The target is LYR motif-containing protein 2 from Bdelloidea: MNQLSLKHFIVRSQVVALYRDIMRTLLKIDDQDYRKEMREWARTEFNRCRKLTDLGEIRTQVALGRRHLNELKLTMQMAS

The starting binder is a 125-residue nanobody: QVQLVESGGGSVQAGGSLRLSCAASGYTASDYTTGWFRQAPGKEREGVAALNGVLGKTYYADSVKGRFTVSLDNAKNTVYLQMNSLKPEDTALYYCAAVDFPPRSPLDPGEYDYWGQGTQVTVSA

Folding the sequences together gives this model.
Amino acid sequence: MNQLSLKHFIVRSQVVALYRDIMRTLLKIDDQDYRKEMREWARTEFNRCRKLTDLGEIRTQVALGRRHLNELKLTMQMAS
Amino acid sequence: QVQLVESGGGSVQAGGSLRLSCAASGYTASDYTTGWFRQAPGKEREGVAALNGVLGKTYYADSVKGRFTVSLDNAKNTVYLQMNSLKPEDTALYYCAAVDFPPRSPLDPGEYDYWGQGTQVTVSA
Repeated sequence: MNQLSLKHFIVRSQVVALYRDIMRTLLKIDDQDYRKEMREWARTEFNRCRKLTDLGEIRTQVALGRRHLNELKLTMQMAS
Repeated sequence: QVQLVESGGGSVQAGGSLRLSCAASGYTASDYTTGWFRQAPGKEREGVAALNGVLGKTYYADSVKGRFTVSLDNAKNTVYLQMNSLKPEDTALYYCAAVDFPPRSPLDPGEYDYWGQGTQVTVSA
């Protein structure tokens, strides 16, 4: 019971950290309309992820979000 | 594992209506952006409509605005394209496509990762 709660706390902290990193990266998008859309999208996905209770689902979403973030960062570096 | 299957194509006279279906499997359509594209003989594939399943936002090409409506049925995991007031120039092979990240250009086929096989729409004068 306590160990499962600790694992849930750790994974949820990873979700919060990922969300902050995504929002920081989105500030760098030049196109104001697309930046606004991406921030709205990221906020929606973050709020959905916070409602998840299954640890495996949460870990899957964190892994997917990190992949998308890395791809976004690379695309933005190459475009500049 | 990701599959998209279009259906609902056919022949209709000008002014008529058709509803195309894009049945998604292997993913949840409300987590993706779905685009509808068409290709007439001798022409490049062009974007017609798109739906961001997460935000509910829709996008339309100027040539179809007011005539076509894109929608999602979550229960059936299916995206629809309602085509009204059809014109002969709407004749084309119609494709649905999907991507799990909001595209910068929702009507650009290059933004999409997964594609269906297409369904033919023919509009007679």

The site is largely helical. Target Tyr34, Met38 and Trp41 form a hydrophobic patch, bordered by the acidic Glu37, Glu40 and Glu45 and by Arg67 and His68. The nanobody's CDR3 covers the patch, while CDR2 meets Trp41 and the acidic border. Residues are numbered sequentially along each chain, without an antibody scheme. All structures and binding outcomes here come from prediction, and none has been measured. Each round applies swaps to the best binder so far, called the template.

## Round 1

Asp100Ser/Pro102Trp alters two CDR3 contacts. Asp100 forms a salt bridge with target Arg67 and a hydrogen bond with His68, while Pro102 rests on target Met38 and Trp41 and hydrogen-bonds to Tyr34 through its backbone. Predicted affinity falls far below the template's. The variant cannot be placed reliably; the lost charge and the bulky indole may both contribute.

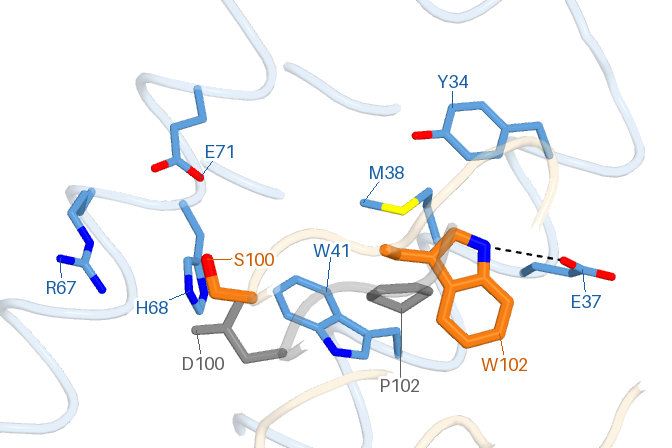
Pro102Trp/Asp100Ser, with old side chains gray, new ones orange, and target residues including Trp41 and Arg67 blue. In every panel, a dashed line is a polar contact in that particular model; some don't hold up in repeat predictions, and the text doesn't count them.

## Round 2

In Leu55Val/Tyr59Ser/Arg104His/Gly110Ser, the old leucine touches target Glu37, Glu40 and Trp41, the tyrosine hydrogen-bonds to Glu37, and the arginine lies against Tyr34. The glycine has no lasting contact. These swaps yield a binder predicted to be tighter, which becomes the template.

Val55 keeps target Glu40 and Trp41, and neither serine engages the target. Binder Lys57 now lies against target Glu37, pairing with it instead of Glu40. His104 retains target Tyr34 and adds packing and a hydrogen bond to the target's loop residue Asp31. That added contact is a plausible source of the gain, although no swap is isolated.

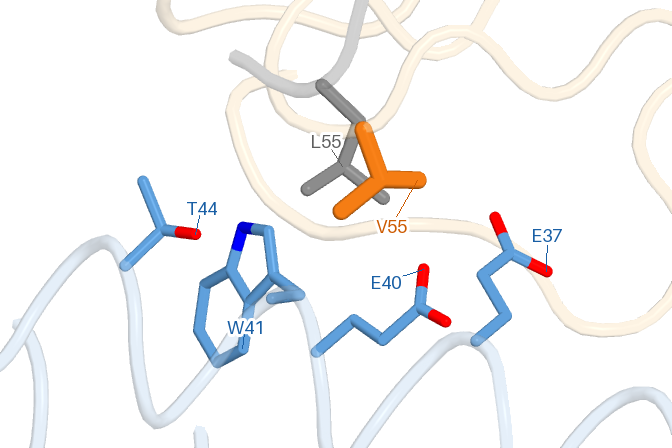
Leu55Val beside target Glu37, Glu40 and Trp41.

## Round 3

Lys57Arg/Pro102Asn/Pro103Leu/His104Gly replaces the partner of target Glu37 and three consecutive residues that meet target Tyr34, Pro103 only faintly. The combination seems to diminish predicted affinity greatly, and no dependable binding mode emerges. Removing two prolines while adding a glycine probably loosens CDR3.

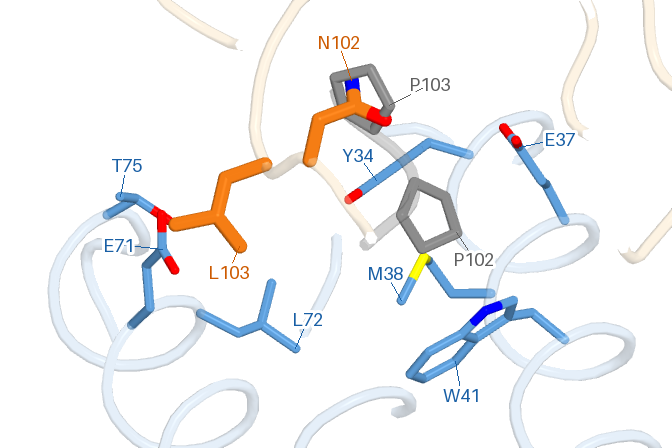
Pro102Asn/Pro103Leu overlaid on the template pose, near target Tyr34, Met38 and Trp41.

## Round 4

Val55Ser/Asp100Pro/Phe101Tyr/Pro102Val changes three residues touching target Trp41, along with Asp100, which in this template bonds only to target His68. Phe101 also reaches target Met38, His68 and Leu72. After these swaps, the binder is expected to show a large loss in affinity. Its contacts are unresolved, but new hydroxyls may suit the hydrophobic patch poorly, and relocating a proline may distort the loop.

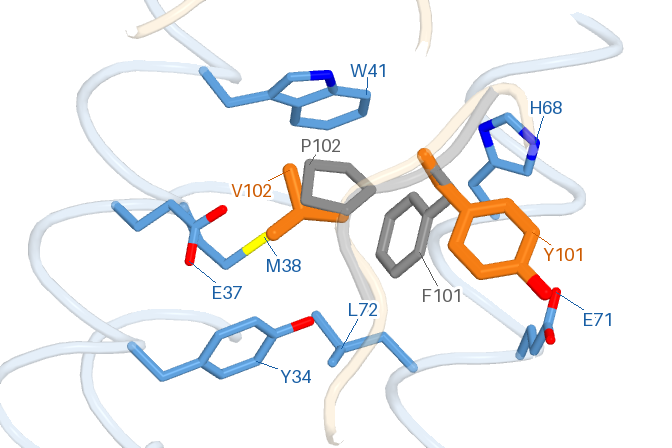
Phe101Tyr/Pro102Val overlaid on the template pose, with target Met38, Trp41 and Leu72.

## Round 5

Lys57Glu/Asp100Glu acts on the salt bridge to target Glu37 and the hydrogen bond to target His68. Computed affinity is sharply diminished, with no trustworthy placement of the binder. A glutamate facing target Glu37 would be expected to repel it, though the longer acid at binder position 100 could also fit badly.

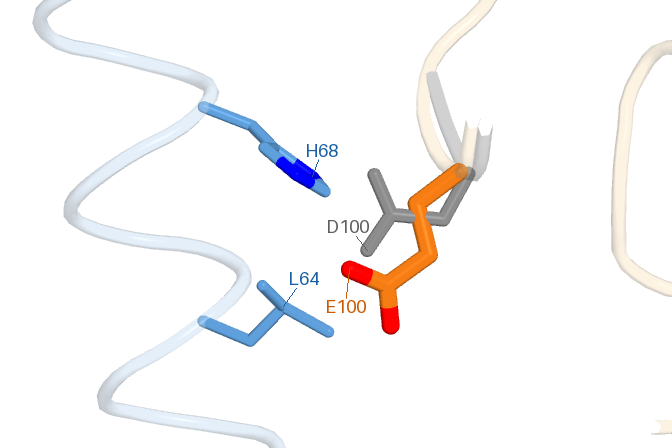
Asp100Glu overlaid on the template pose, beside target Leu64 and His68.

## Round 6

Asp31Glu/Val54Leu/Pro103Leu/His104Arg spans all three CDRs. Binder Asp31 sits near the like charge of target Glu45, and Val54 touches target Trp41 and Thr44. Pro103 grazes target Tyr34, while His104 holds both that ring and target Asp31. The swaps yield a looser binder in the prediction, so the template stays.

Glu31 makes no stable contact, Leu54 adds target Glu40, and Leu103 remains peripheral. Arg104 keeps target Tyr34 but loses target Asp31. Binder Val55 also leaves target Trp41, and Phe101 leaves target Leu72. These losses apparently outweigh the additions, which include a backbone hydrogen bond between binder Asp100 and target Trp41.

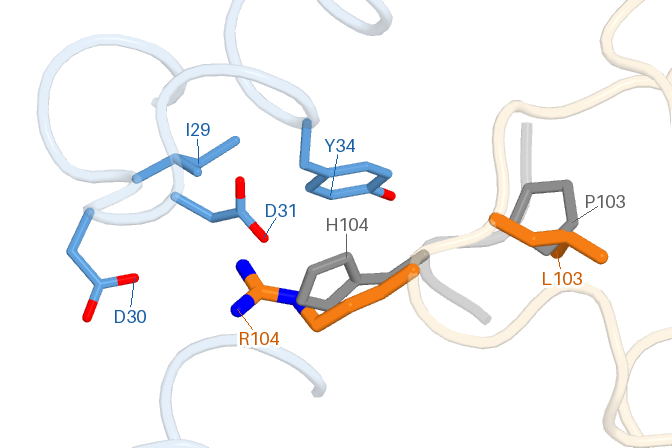
His104Arg/Pro103Leu near target Asp31 and Tyr34.

## Round 7

Asp31Ser/Val55Ile/Pro102Gly/Pro103Val replaces the acid near target Glu45, the valine on target Glu40 and Trp41, and both prolines beside target Tyr34. The set appears to weaken modelled binding severely and leaves the arrangement of the complex uncertain. Glycine offers neither proline's rigidity nor its packing surface, which is one likely cause.

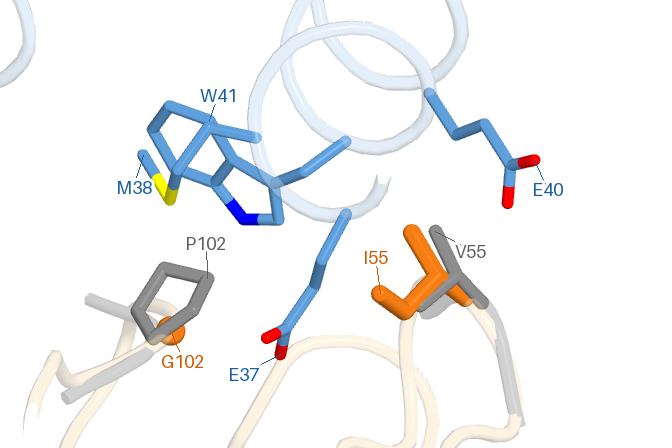
Pro102Gly/Val55Ile overlaid on the template pose, with target Met38, Glu40 and Trp41.

## Round 8

Val54Arg/Asp100Gln/Phe101Ser/Pro102His exchanges three nonpolar residues around target Trp41 and the hydrogen-bond partner of target His68. Afterwards, the binder shows a steep predicted loss in affinity. No contacts can be assigned with confidence, but polar replacements presumably cover target Met38 and Trp41 poorly.

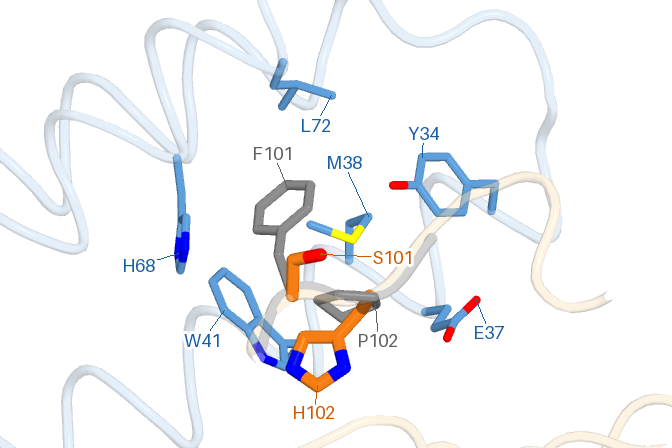
Pro102His/Phe101Ser overlaid on the template pose, with target Met38, Trp41 and His68.

## Round 9

Asp100Leu/Pro102Val/Pro103Trp/His104Asn rewrites the stretch running from target His68 across the patch to target Asp31. Predicted affinity is far lower than the template's, and the binder finds no convincing position. Leucine cannot replace aspartate's side-chain hydrogen bond, and valine, though hydrophobic, may not hold the loop as proline does.

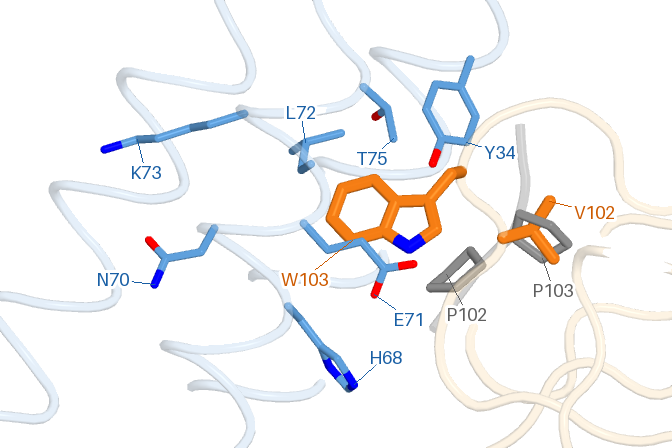
Pro103Trp/Pro102Val overlaid on the template pose, near target Tyr34, Glu71 and Leu72.

## Round 10

Asp31Val/Pro102Thr removes the acid near target Glu45 and the ring on target Met38 and Trp41. This pair yields a much looser modelled binder with no settled orientation. Since binder position 31 changes in round 6 without loss of the pose, suspicion falls mainly on Pro102Thr, although valine's effect is not separated.

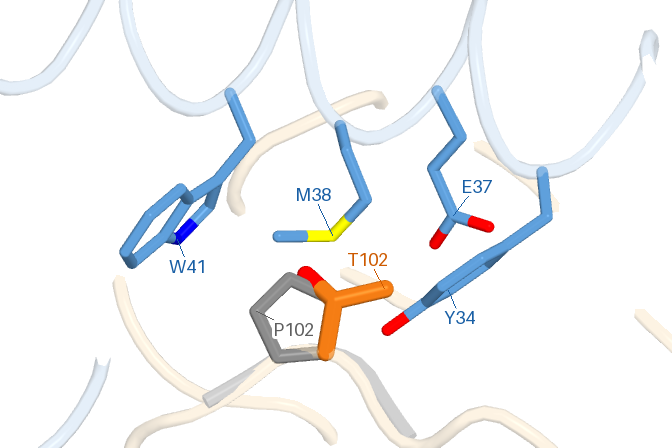
Pro102Thr overlaid on the template pose, with target Tyr34, Met38 and Trp41.

## Round 11

Asp31His/Asp100Thr/Pro102Ile/His104Arg alters residues facing target Glu45, His68, the hydrophobic patch and Asp31, respectively. Together the swaps seem to reduce computed affinity drastically. The new geometry is unreliable, but the result is consistent with CDR3 needing proline's shape and the polar contacts on either side.

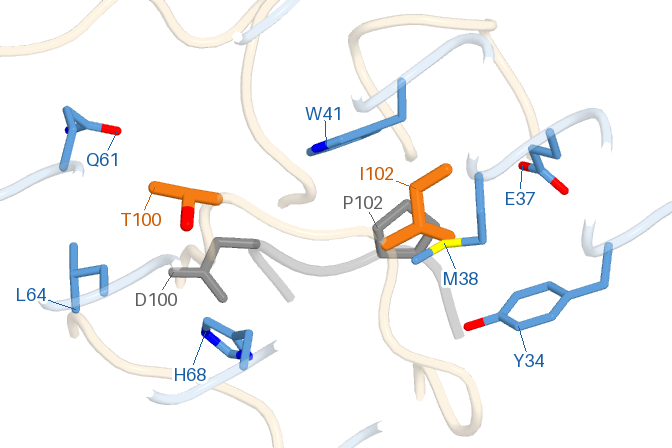
Pro102Ile/Asp100Thr near target Met38, Trp41 and His68.

## Round 12

Asp31Ser/Asp108Arg replaces two binder acids, the first close to target Glu45 and the second without a regular partner. After these swaps, the binder shows a predicted gain in affinity and becomes the template.

Neither new residue contacts the target steadily, so the benefit may be electrostatic. Serine removes a local repulsion, and both swaps make the binder more positive opposite an acidic site. Their shares cannot be separated.

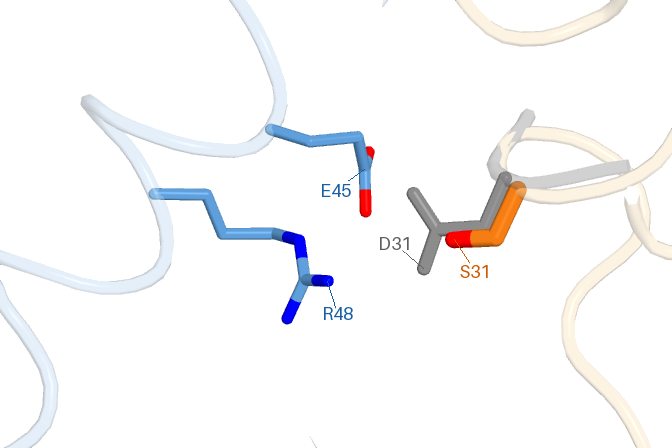
Binder Asp31Ser near target Glu45 and Arg48.

## Round 13

Lys57Arg/Asp100Tyr/Pro102Lys/His104Phe changes the partners of target Glu37, His68, Met38 and Asp31, respectively. In the new template, Asp100 also forms its salt bridge to target Arg67 again. Expected affinity is greatly diminished, and no credible complex is obtained. Losing that bridge and placing a charge on the hydrophobic patch are both plausible causes.

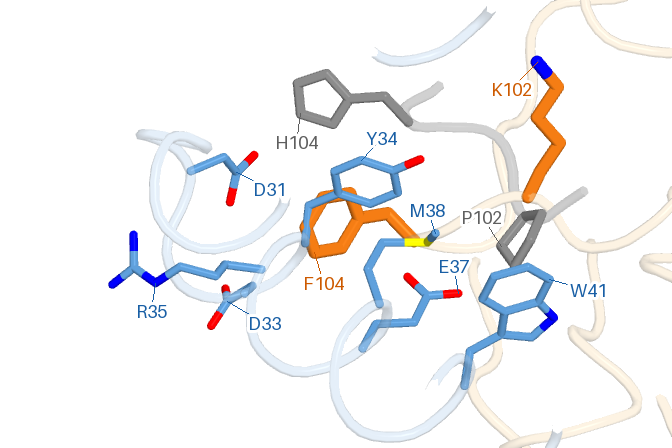
His104Phe/Pro102Lys overlaid on the template pose, with target Asp31, Tyr34 and Trp41.

## Round 14

Val54Ile/Val55Tyr enlarges two CDR2 residues on target Trp41, which also touch target Thr44 and Glu40, respectively. The pair yields a binder predicted to be far looser, with its docking unresolved. CDR3 is unchanged, so CDR2 matters in its own right. Crowding by tyrosine is a reasonable guess, but isoleucine may contribute.

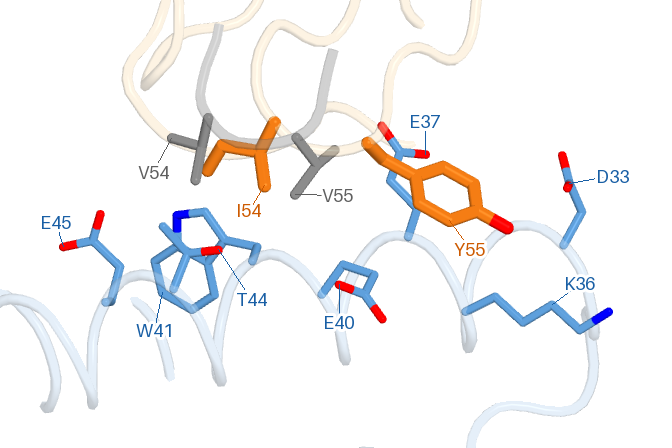
Val55Tyr/Val54Ile beside target Glu40, Trp41 and Thr44.

## Round 15

In Asn52Glu/Val54Ile/Lys57Ile/Asp100Glu, the old asparagine and lysine both bond to target Glu37, the valine lies on Trp41 and Thr44, and the aspartate engages Arg67 and His68. The swaps seem to cut modelled affinity heavily, leaving no interpretable interface. Target Glu37 would lose two partners and face a new acid, a probable penalty. Val54Ile and Asp100Glu each recur from earlier large losses, but neither is tested alone.

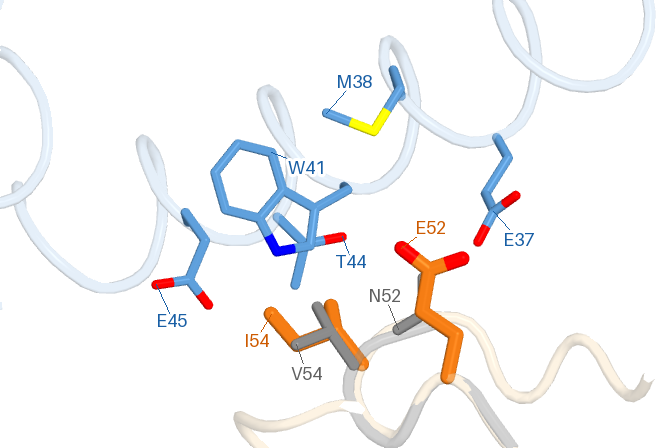
Val54Ile/Asn52Glu overlaid on the template pose, with target Glu37, Trp41 and Thr44.

## Round 16

Asp100Gly/Pro103Ala trims the partner of target Arg67 and His68 and the proline that brushes target Tyr34. After this pair, the binder shows a predicted loss in affinity, and the template is kept.

Gly100 only grazes target Trp41, and Ala103 lightly touches target Tyr34 and Glu37. Binder Asp113 takes over the bridge to target Arg67, apparently without fully compensating. The pose survives here with Pro102 in place, suggesting that Asp100 and Pro103 are less critical to it.

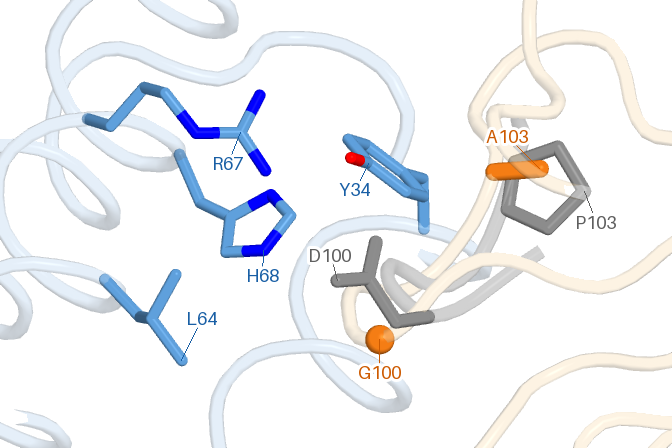
Asp100Gly/Pro103Ala near target Tyr34, Arg67 and His68.

## Round 17

Of the residues changed in Ser59Tyr/Val99Ile/Phe101Leu/Ser105Lys, only Phe101 has persistent contacts, with target Met38, Trp41, His68 and Leu72. Predicted affinity improves over the template, and the swaps are carried forward.

Tyr59 restores the starting hydrogen bond to target Glu37, while binder Lys57 loses its salt bridge there. Leu101 keeps all of phenylalanine's partners except target Met38, and Ile99 and Lys105 make no steady contact. The restored bond and the added positive charge may both help, but the gain belongs to the set.

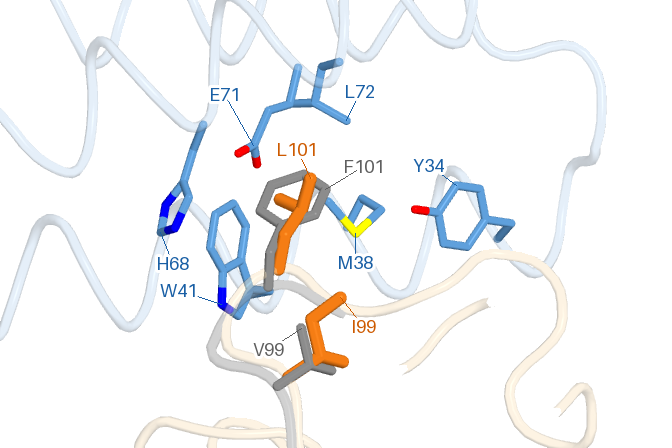
Phe101Leu/Val99Ile near target Trp41, His68 and Leu72.

## What the target favors

The best design overall is that of round 17: QVQLVESGGGSVQAGGSLRLSCAASGYTASSYTTGWFRQAPGKEREGVAALNGVVGKTYYADSVKGRFTVSLDNAKNTVYLQMNSLKPEDTALYYCAAIDLPPHKPLRPSEYDYWGQGTQVTVSA

It differs from the start by Asp31Ser/Leu55Val/Val99Ile/Phe101Leu/Arg104His/Ser105Lys/Asp108Arg/Gly110Ser. It is predicted to bind far better than the starting nanobody, with moderate confidence in the modelled interface.

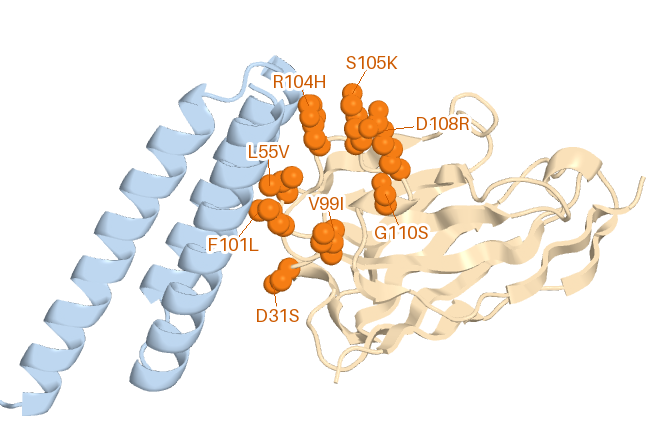
The final complex, with the target pale blue, the binder pale orange, and side chains that differ from the start as orange spheres.

The predictions favor a nonpolar surface around target Trp41, supplied by valines at binder positions 54 and 55, leucine or phenylalanine at 101, and proline at 102. Every variant lacking Pro102 fares far worse, although that swap is never made alone.

Around this core, they favor matched polar partners: binder Asp100 for target Arg67 and His68, binder His104 for target Asp31 and Tyr34, and binder Asn52, Lys57 and Tyr59 around target Glu37. A more positive binder also appears to suit the acidic site. On the evidence of combined swaps, the changes to avoid are replacing Pro102, placing acids opposite target Glu37 or Glu45, enlarging both CDR2 valines, and putting polar or charged side chains on the hydrophobic patch.